Biochemist: What are we starting from?

Structural biologist: The target is a glyoxalase-like domain-containing protein from Actinomycetes, and the binder is an 87-residue minibinder.

Target: MREHPSEPVLDHVVLAARRHEDIDEQLAELGLTAGSGRVIPGAGLSNVVVAIGSQLLEIHYPDGSPVAEGAPPYASLQRKALAANPGTTLAPVAWVVRYGTEDALRAASERAGYPVVAVPAEPPNNAPYLMGAFGAAFDRPWLPMFIHWTNAPHMPPTLADDHGRKPNAGWLGLDVSAPDDAILGWCGGEPAGVRVESGNAGPLRVWLHRDGAEPKAIGLPPTIR

Starting binder: MRVSYLALFLAYLQQRLRIVKKGGGSPEEIRELRKALKKFEEILKRELEEAREKESSSSSSSDKEPKAKNLARLIAEVKKLLEEIDR

Predicted structure:
């Protein structure tokens, strides 16, 4: 999908897993290659990052590490999502929209009442970006966070793997349960790649789209057998 | 620790401070946030010491090692938040 710089676009989705093995199984079933995992400092979690076209899956799982006092409550958000989705292998947790310009990101963040944070590059596999509305989903799971990639118009391919592997083919879709007009007002437009249903449950379903194939749900248990 | 995640941790604490100040923050909320800021400052200082030790023990002292610089900026921001919360 072609991106207009000032329009919000689905950039990535955060999923929760109960165990690392559940991630491996789902990725194998979908034919997806993951990047290197990493620890989320102070959160008691590690992640698996999967680049799909110009978009990302971030999949969190508990790793036994300590939770720092005052840290962002990722573990609590993950537990709530898993509890709300007992029939899934991976549960949708949160989502991020991308703006193609710094001005659009700053305008959205000012409207939301959140500071903008510059996140520096961390070679080899992290590009710099501006983040807005970080933490909004901890209380209001239907609201996305905001991102603007400062060195590229979209997510750089190196987020997938420090070995420079190309992103998986395809693109993501997301269904979200949100109060009427909440996402429109928050983002300053309807995010491309996102379908909204009335409610307050937050992210509901994550879709993998590929040319020449039917869309597939990400996170559902195997239907075979 | 990755500097990117530490920057997001700071962003979270900044937003907590905005919420507490907007809502008139109870003494308990202010105390808890100050404690979290102080612990985060300790984490950042430890990370900065480690980054500086690696720079001095390696053959590279080049301008291509920005981690210590970024950590020092985060520490300065935490100190500003600590000053603000005590206002």
């Amino acid at each position: 999908m072609r991106e207009h710089p000032s329009e919000p676009v689905l950039d990535h989705v955060v999923l929760a897993a109960r165990r690392h093995e559940d991630i491996d199984e789902q990725l194998a079933e979908l034919g997806l290659t993951a990047g290197s995992g990493r620890v989320i400092p102070g959160a008691g979690l590690s992640n698996v990052v999967v680049a799909i076209g110009s978009q990302l899956l971030e999949i969190h799982y508990p790793d036994g590490s300590p939770v720092a006092e005052g840290a962002p409550p990722y573990a609590s958000l993950q537990r709530k999502a898993l509890a709300a989705n007992p029939g899934t292998t991976l549960a949708p947790v949160a989502w991020v929209v991308r703006y193609g310009t710094e001005d659009a990101l700053r305008a959205a963040s000012e409207r939301a009442g959140y500071p903008v944070v510059a996140v520096p590059a961390e070679p080899p596999n992290n590009a710099p970006y501006l983040m807005g509305a970080f933490g909004a989903a901890f209380d209001r799971p239907w609201l996305p966070m905001f991102i603007h990639w400062t060195n590229a118009p979209h997510m750089p391919p190196t987020l997938a793997d420090d070995h420079g592997r190309k992103p998986n083919a395809g693109w993501l879709g997301l269904d979200v349960s949100a109060p009427d007009d909440a996402i429109l007002g928050w983002c300053g437009g309807e995010p491309a790649g996102v379908r909204v249903e009335s409610g307050n449950a937050g992210p509901l379903r994550v879709w993998l789209h590929r040319d020449g194939a039917e869309p597939k749900a990400i996170g559902l248990p195997p239907t075979i057998r | 620790m990755r500097v990117s995640y530490l920057a997001l941790f700071l962003a979270y604490l900044q937003q907590r401070l905005r919420i507490v100040k907007k809502g008139g923050g109870s003494p308990e909320e202010i105390r808890e946030l100050r404690k979290a800021l102080k612990k985060f400052e300790e984490i950042l200082k430890r990370e900065l010491e480690e980054a500086r030790e690696k720079e001095s023990s390696s053959s590279s002292s080049s301008d291509k090692e920005p981690k210590a610089k970024n950590l020092a900026r985060l520490i300065a921001e935490v100190k500003k938040l600590l000053e603000e919360i005590d206002r």

These structures and outcomes all come from a prediction model, so real binding may differ.

Biochemist: How does the binder sit?

Structural biologist: Its first helix lies across a surface made largely of proline-rich loops. Binder Tyr5 meets target Ile40 and Pro41, Leu8 meets target Met131 and Phe134, and Phe9 and Tyr12 cover much of the target loop from Ala68 to Pro73. The second helix offers lysines to target Glu69, and the third touches target Pro120.

Biochemist: What does P66F do?

Structural biologist: It comes out level in the prediction. Pro66, in the binder's third helix, has no stable contact, whereas phenylalanine lies against target Pro120, Ala121 and Glu122. The added contact brings no clear gain, so the starting design remains the template, the design each variant is built on and compared with.

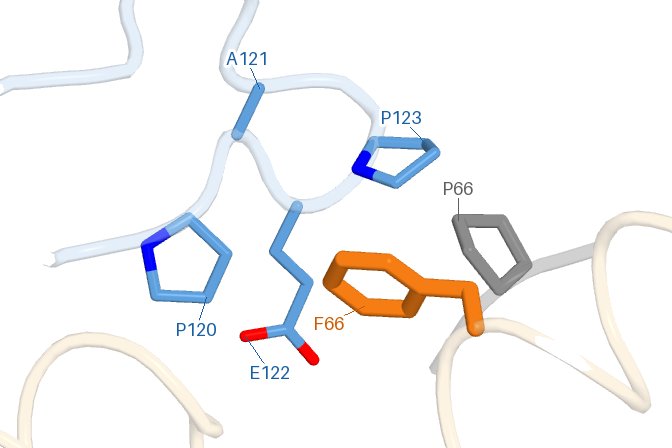
P66F beside target Pro120 to Pro123, with the old side chain gray, the new one orange and target residues blue. Dashes in these pictures mark polar contacts in a single prediction; the text counts only contacts that most of the models share.

Biochemist: What about S4R, L8R and Y12L together?

Structural biologist: That variant comes out far behind in the prediction. In the template, binder Ser4 hydrogen-bonds to target Asn126, while Leu8 and Tyr12 share target Phe134. The variant cannot be placed reliably, so its contacts are unknown. Putting a charge against a hydrophobic patch while removing an aromatic ring could be costly, but no single substitution can be blamed.

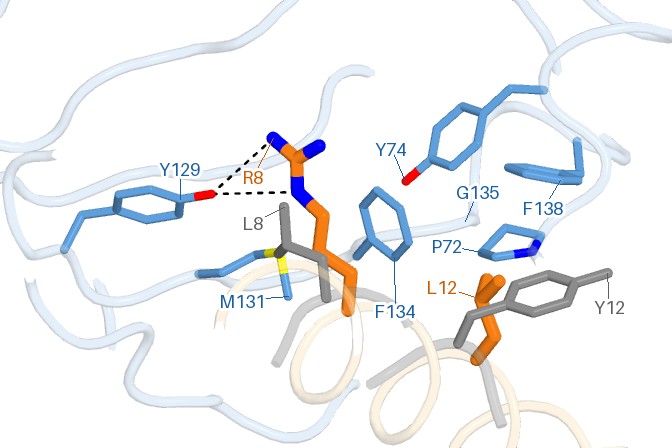
Y12L and L8R near target Pro72, Met131, Phe134 and Phe138.

Biochemist: And R2E with L8I and F9Y?

Structural biologist: The combination is computed to be unfavorable. Binder Glu2 turns a like-charge encounter with target Arg38 into a salt bridge, but sits near the equally negative target Glu122. Ile8 keeps leucine's partners. Tyr9 hydrogen-bonds to the backbone of target Glu69 and Ala71 but loses Ala68. Which change outweighs the new polar bonds is unclear.

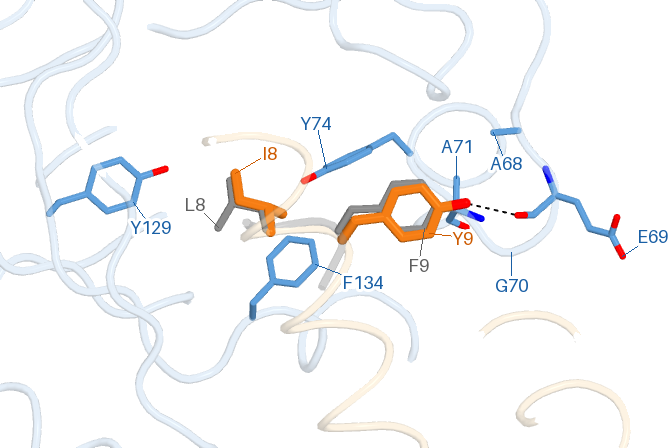
F9Y and L8I with target Ala68 to Ala71, Tyr129 and Phe134.

Biochemist: How does A11M fare?

Structural biologist: It falls behind in the prediction. Ala11, on the binder's first helix, rests against target Val117, and methionine keeps that contact while reaching Pro115. The contacts don't explain the loss, though a long, flexible chain may fit poorly where a methyl group suffices.

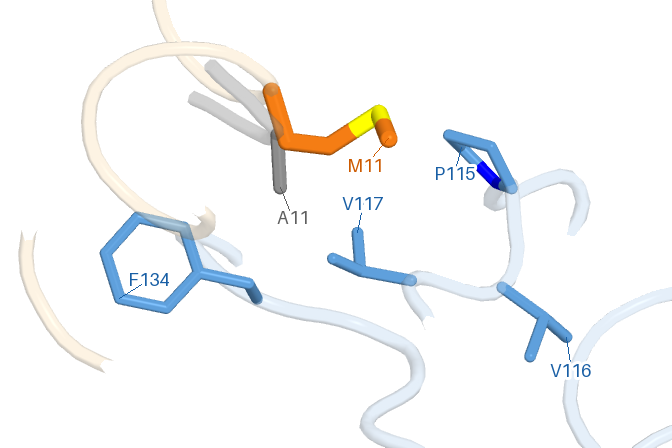
A11M next to target Pro115, Val117 and Phe134.

Biochemist: What happens with L8T?

Structural biologist: The prediction is essentially unchanged. The smaller, more polar threonine keeps target Phe134 but no longer reaches Met131. Leucine's full reach therefore seems dispensable, though the template retains it.

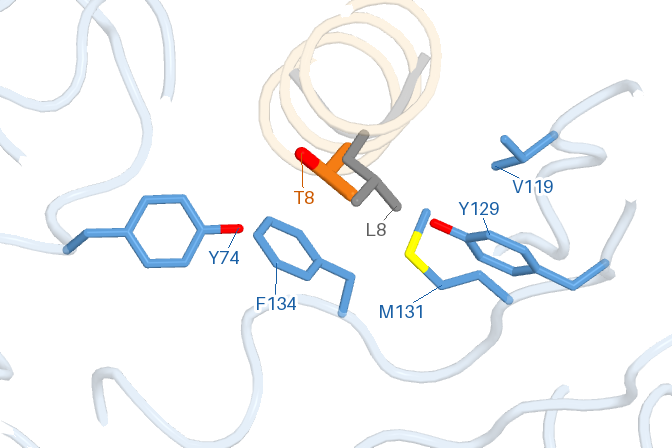
L8T facing target Tyr129, Met131 and Phe134.

Biochemist: And R2K, in the binder's opening loop?

Structural biologist: It is computed to be neutral. Binder Arg2 lies against target Arg38, positive beside positive. Lysine still touches that residue and also meets target Glu122, but its charge is the same, which may be why little changes.

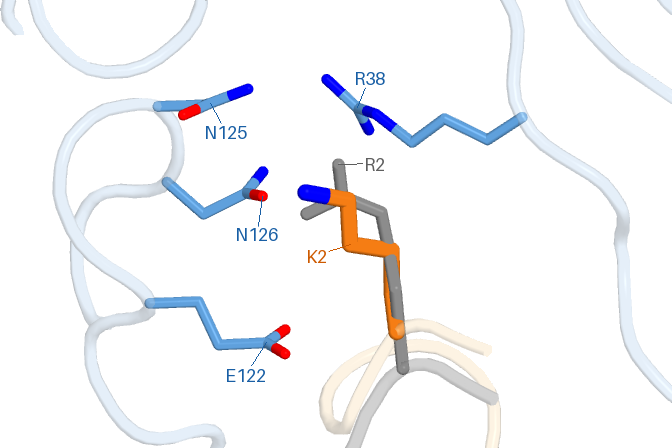
R2K near target Arg38, Glu122 and Asn126.

Biochemist: What does Y5R give?

Structural biologist: A tie with the template in the prediction. Arginine preserves binder Tyr5's contacts with target Ile40 and Pro41, and replaces its hydrogen bond to Asn47 with a salt bridge to Glu58. One polar interaction apparently substitutes for the other.

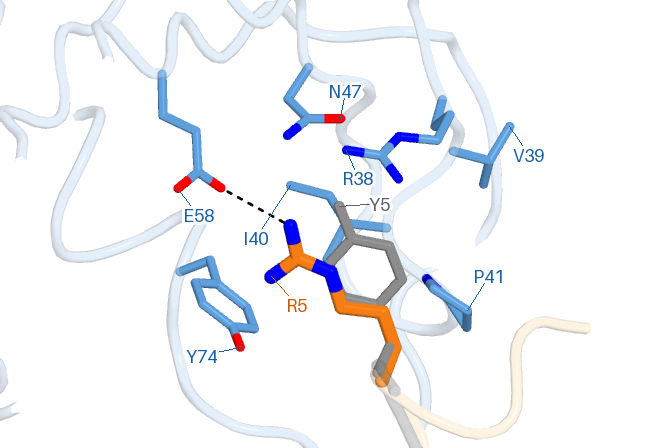
Y5R among target Ile40, Pro41, Asn47 and Glu58.

Biochemist: What about F9Y with R16M and A36R?

Structural biologist: This variant comes out behind, and its predicted pose shifts. Binder Tyr9 leaves target Ala68 and Gly70 and picks up Pro73. Position 16 goes from grazing target Gly70 to grazing Asp139, and Arg36 loses alanine's faint contact with that Gly70 loop. Elsewhere some contacts form, while others with target Pro41, Val117 and Glu122 disappear. Both variants containing F9Y trail, but neither isolates it.

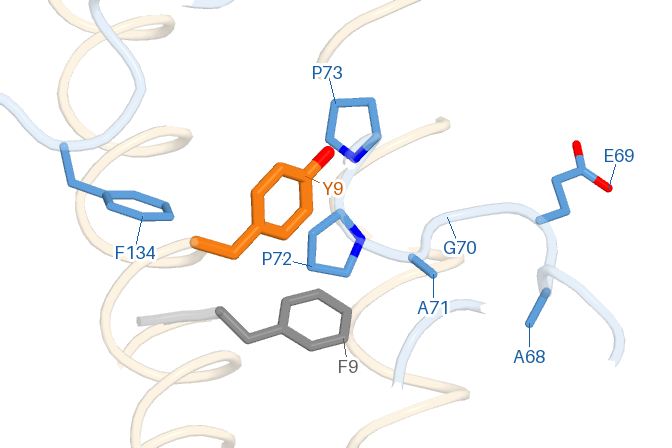
F9Y along target Ala68 to Pro73, with Phe134 nearby.

Biochemist: How about N70L, in the binder's third helix?

Structural biologist: No real difference is predicted. Asparagine and leucine both lie against target Pro120, and binder Lys67 gains a salt bridge to target Glu122. A more hydrophobic side chain seems to offer little here, so the starting design is still the template.

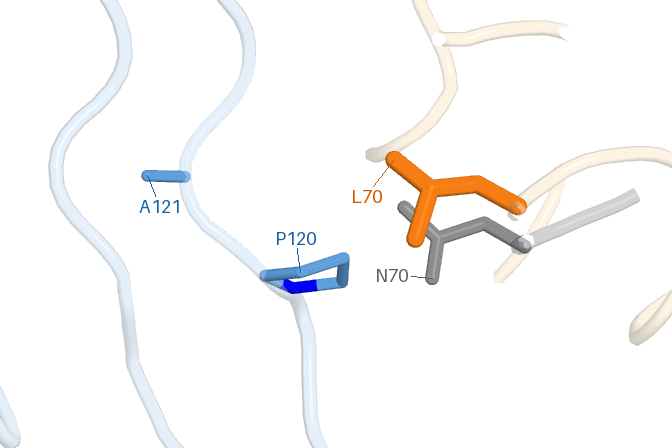
N70L beside target Pro120 and Ala121.

Biochemist: What does F9W do?

Structural biologist: It comes out ahead in the prediction and becomes the template. Tryptophan keeps phenylalanine's contacts with target Ala68, Gly70, Ala71 and Pro72, extends to Pro41 and Gly42, and hydrogen-bonds to the Gly70 backbone. The larger ring probably helps by spanning two loops whose small residues leave room for it. Binder Arg2 also gains hydrogen bonds to the backbone of target Glu122 and Pro123.

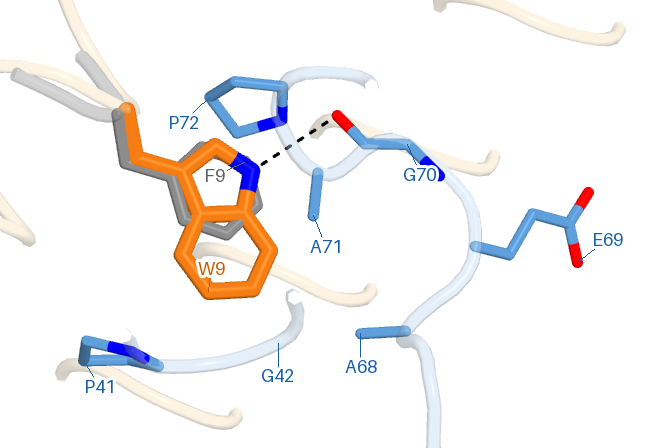
F9W with target Pro41, Gly42 and Ala68 to Pro72.

Biochemist: And Y5D on that template?

Structural biologist: It is computed to be neither favorable nor unfavorable. Aspartate gives up tyrosine's contact with target Ile40 and hydrogen bond to Asn47, but keeps Pro41 and forms a salt bridge with Arg38. Binder position 5 thus tolerates either charge, perhaps because the target offers a partner for each. Tyr5 stays.

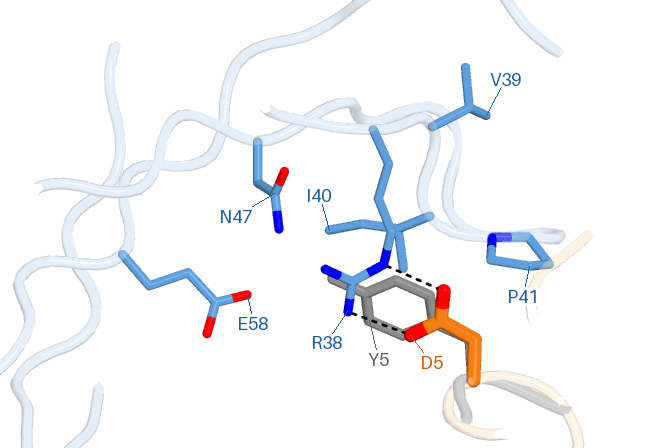
Y5D near target Arg38, Ile40, Pro41 and Asn47.

Biochemist: What about A7I, D63E and P66F together?

Structural biologist: They are computed to be favorable, and all join Trp9 in the template. Binder Ala7 only brushes target Val117, whereas Ile7 lies against Pro120. Positions 63 and 66 go from no stable contact to Glu63 touching target Pro123 and Phe66 covering Pro120 through Pro123. Binder Leu6 gains target Pro41, although Arg2 loses its backbone hydrogen bonds and Val3 leaves target Pro120.

Proline rings suit nonpolar and aromatic partners, so fuller coverage of this loop may explain the gain. P66F alone is neutral on the starting design, however, and the credit cannot be divided.

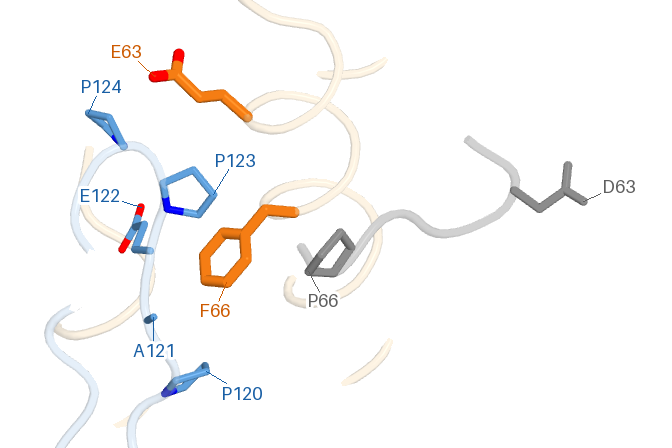
P66F and D63E along target Pro120 to Pro124.

Biochemist: What does S4G change?

Structural biologist: Very little, according to the prediction. In this template, binder Ser4 only skims target Val119, Glu122 and Tyr129, and glycine still skims Val119 and Glu122. The hydroxyl appears to contribute little.

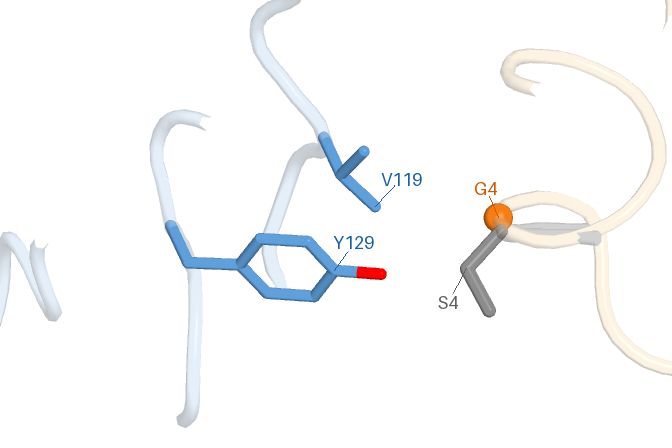
S4G near target Val119 and Tyr129.

Biochemist: And Q15L?

Structural biologist: It comes out even with the template. Binder Gln15 is now only loosely against target Gly113, Tyr114 and Pro115. Leucine settles onto Tyr114, a reasonable hydrophobic pairing, but with no predicted benefit.

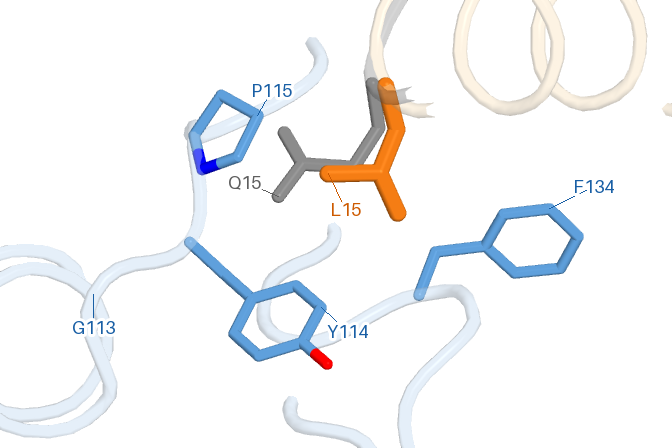
Q15L beside target Gly113, Tyr114 and Pro115.

Biochemist: How does A36N fare, in the binder's second helix?

Structural biologist: The computed effect is neutral. Alanine and asparagine both touch target Gly70, and the amide finds no hydrogen bond to the target, which may be why it adds nothing.

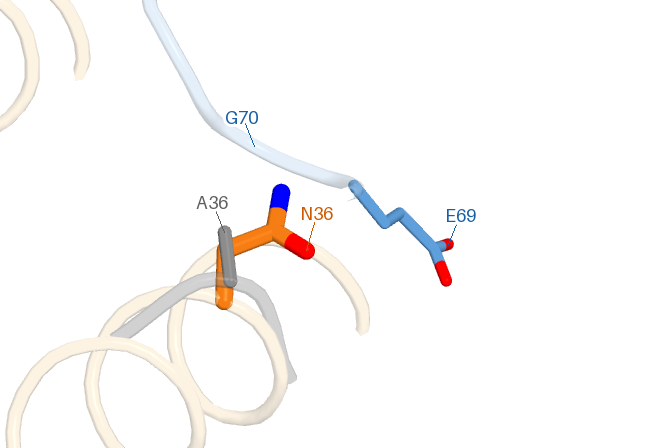
A36N next to target Glu69 and Gly70.

Biochemist: What about R2N?

Structural biologist: The prediction holds steady. Asparagine still touches target Arg38 and removes the like-charge pairing, but loses the salt bridge that binder Arg2 now makes with target Glu122. Those effects may cancel.

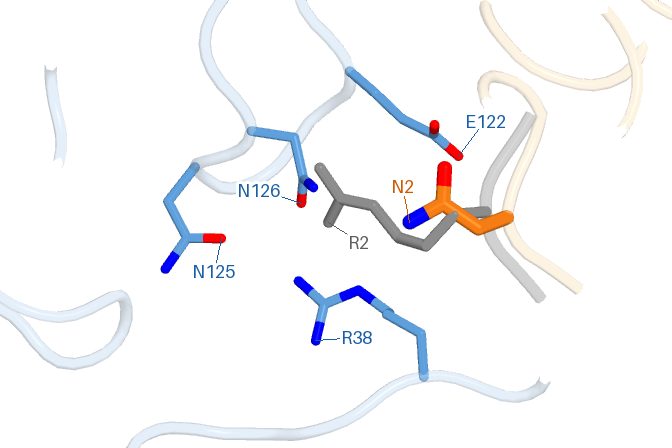
R2N near target Arg38, Glu122 and Asn126.

Biochemist: And S59E?

Structural biologist: It is computed to make no appreciable difference. This binder loop position has no lasting target contact as serine or glutamate, so the new charge has no evident partner across the interface.

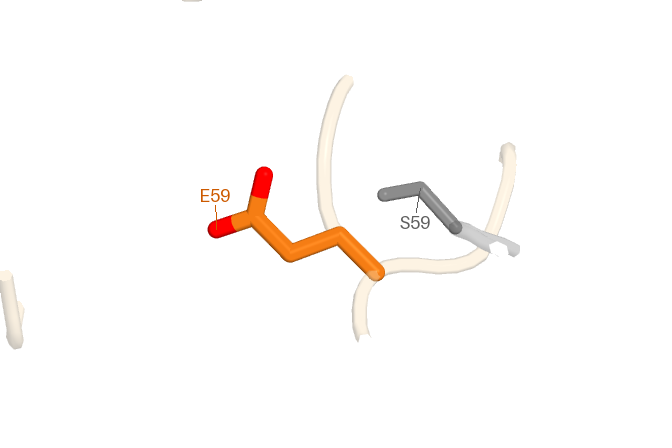
S59E, with no target residue close enough to be drawn.

Biochemist: What does I43V do?

Structural biologist: It comes out level in the prediction. Ile43, in the binder's second helix, just brushes target Ala68, and the shorter valine falls out of reach while binder Lys39 picks up that contact. Isoleucine's extra carbon seems unimportant.

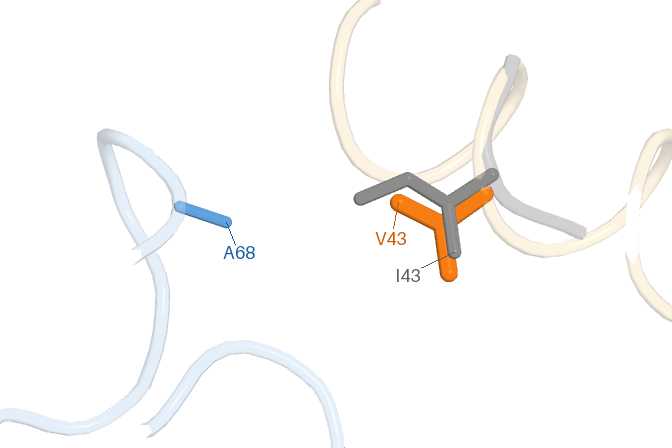
I43V near target Ala68.

Biochemist: Which design is best overall?

Structural biologist: The template carrying A7I, F9W, D63E and P66F. It comes out far ahead of the start in the prediction, with a confidently modelled interface.

Final binder: MRVSYLILWLAYLQQRLRIVKKGGGSPEEIRELRKALKKFEEILKRELEEAREKESSSSSSSEKEFKAKNLARLIAEVKKLLEEIDR

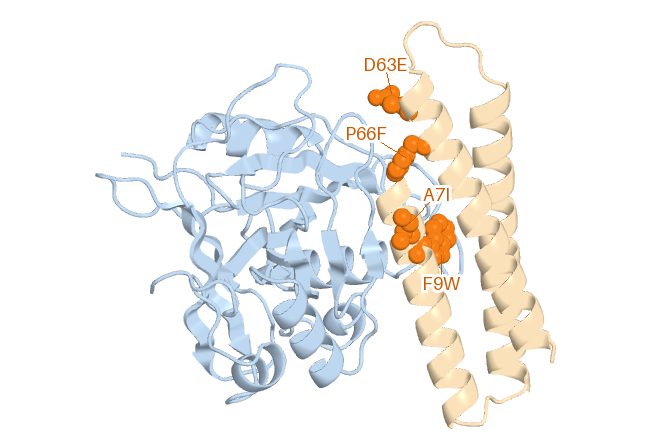
The final complex, with the target pale blue, the binder pale orange and side chains that differ from the start as orange spheres.

Biochemist: So what does this target want from a binder?

Structural biologist: The predictions favor nonpolar and aromatic coverage of its proline-rich loops. The clearest case is tryptophan at binder position 9, bridging target Pro41 and the loop from Ala68 to Pro72. Binder Tyr12 and Leu8 cover the patch around target Phe134, although threonine is tolerated at 8, and a small residue suits position 11 against target Val117. Binder Ile7, Glu63 and Phe66 are favored as a set along target Pro120 to Pro123.

Binder position 5 touches target Pro41 and has a polar partner whether it is tyrosine, arginine or aspartate. Binder Lys35 pairs with target Glu69, though its importance is untested, and positions 2, 4, 15, 36, 43, 59 and 70 each accept at least one alternative.

The predictions argue against methionine at 11 and, most strongly, against combining arginines at 4 and 8 with leucine at 12. Tyrosine at 9 is suspect, though only seen alongside other substitutions. An extra contact or salt bridge does not by itself ensure better predicted binding.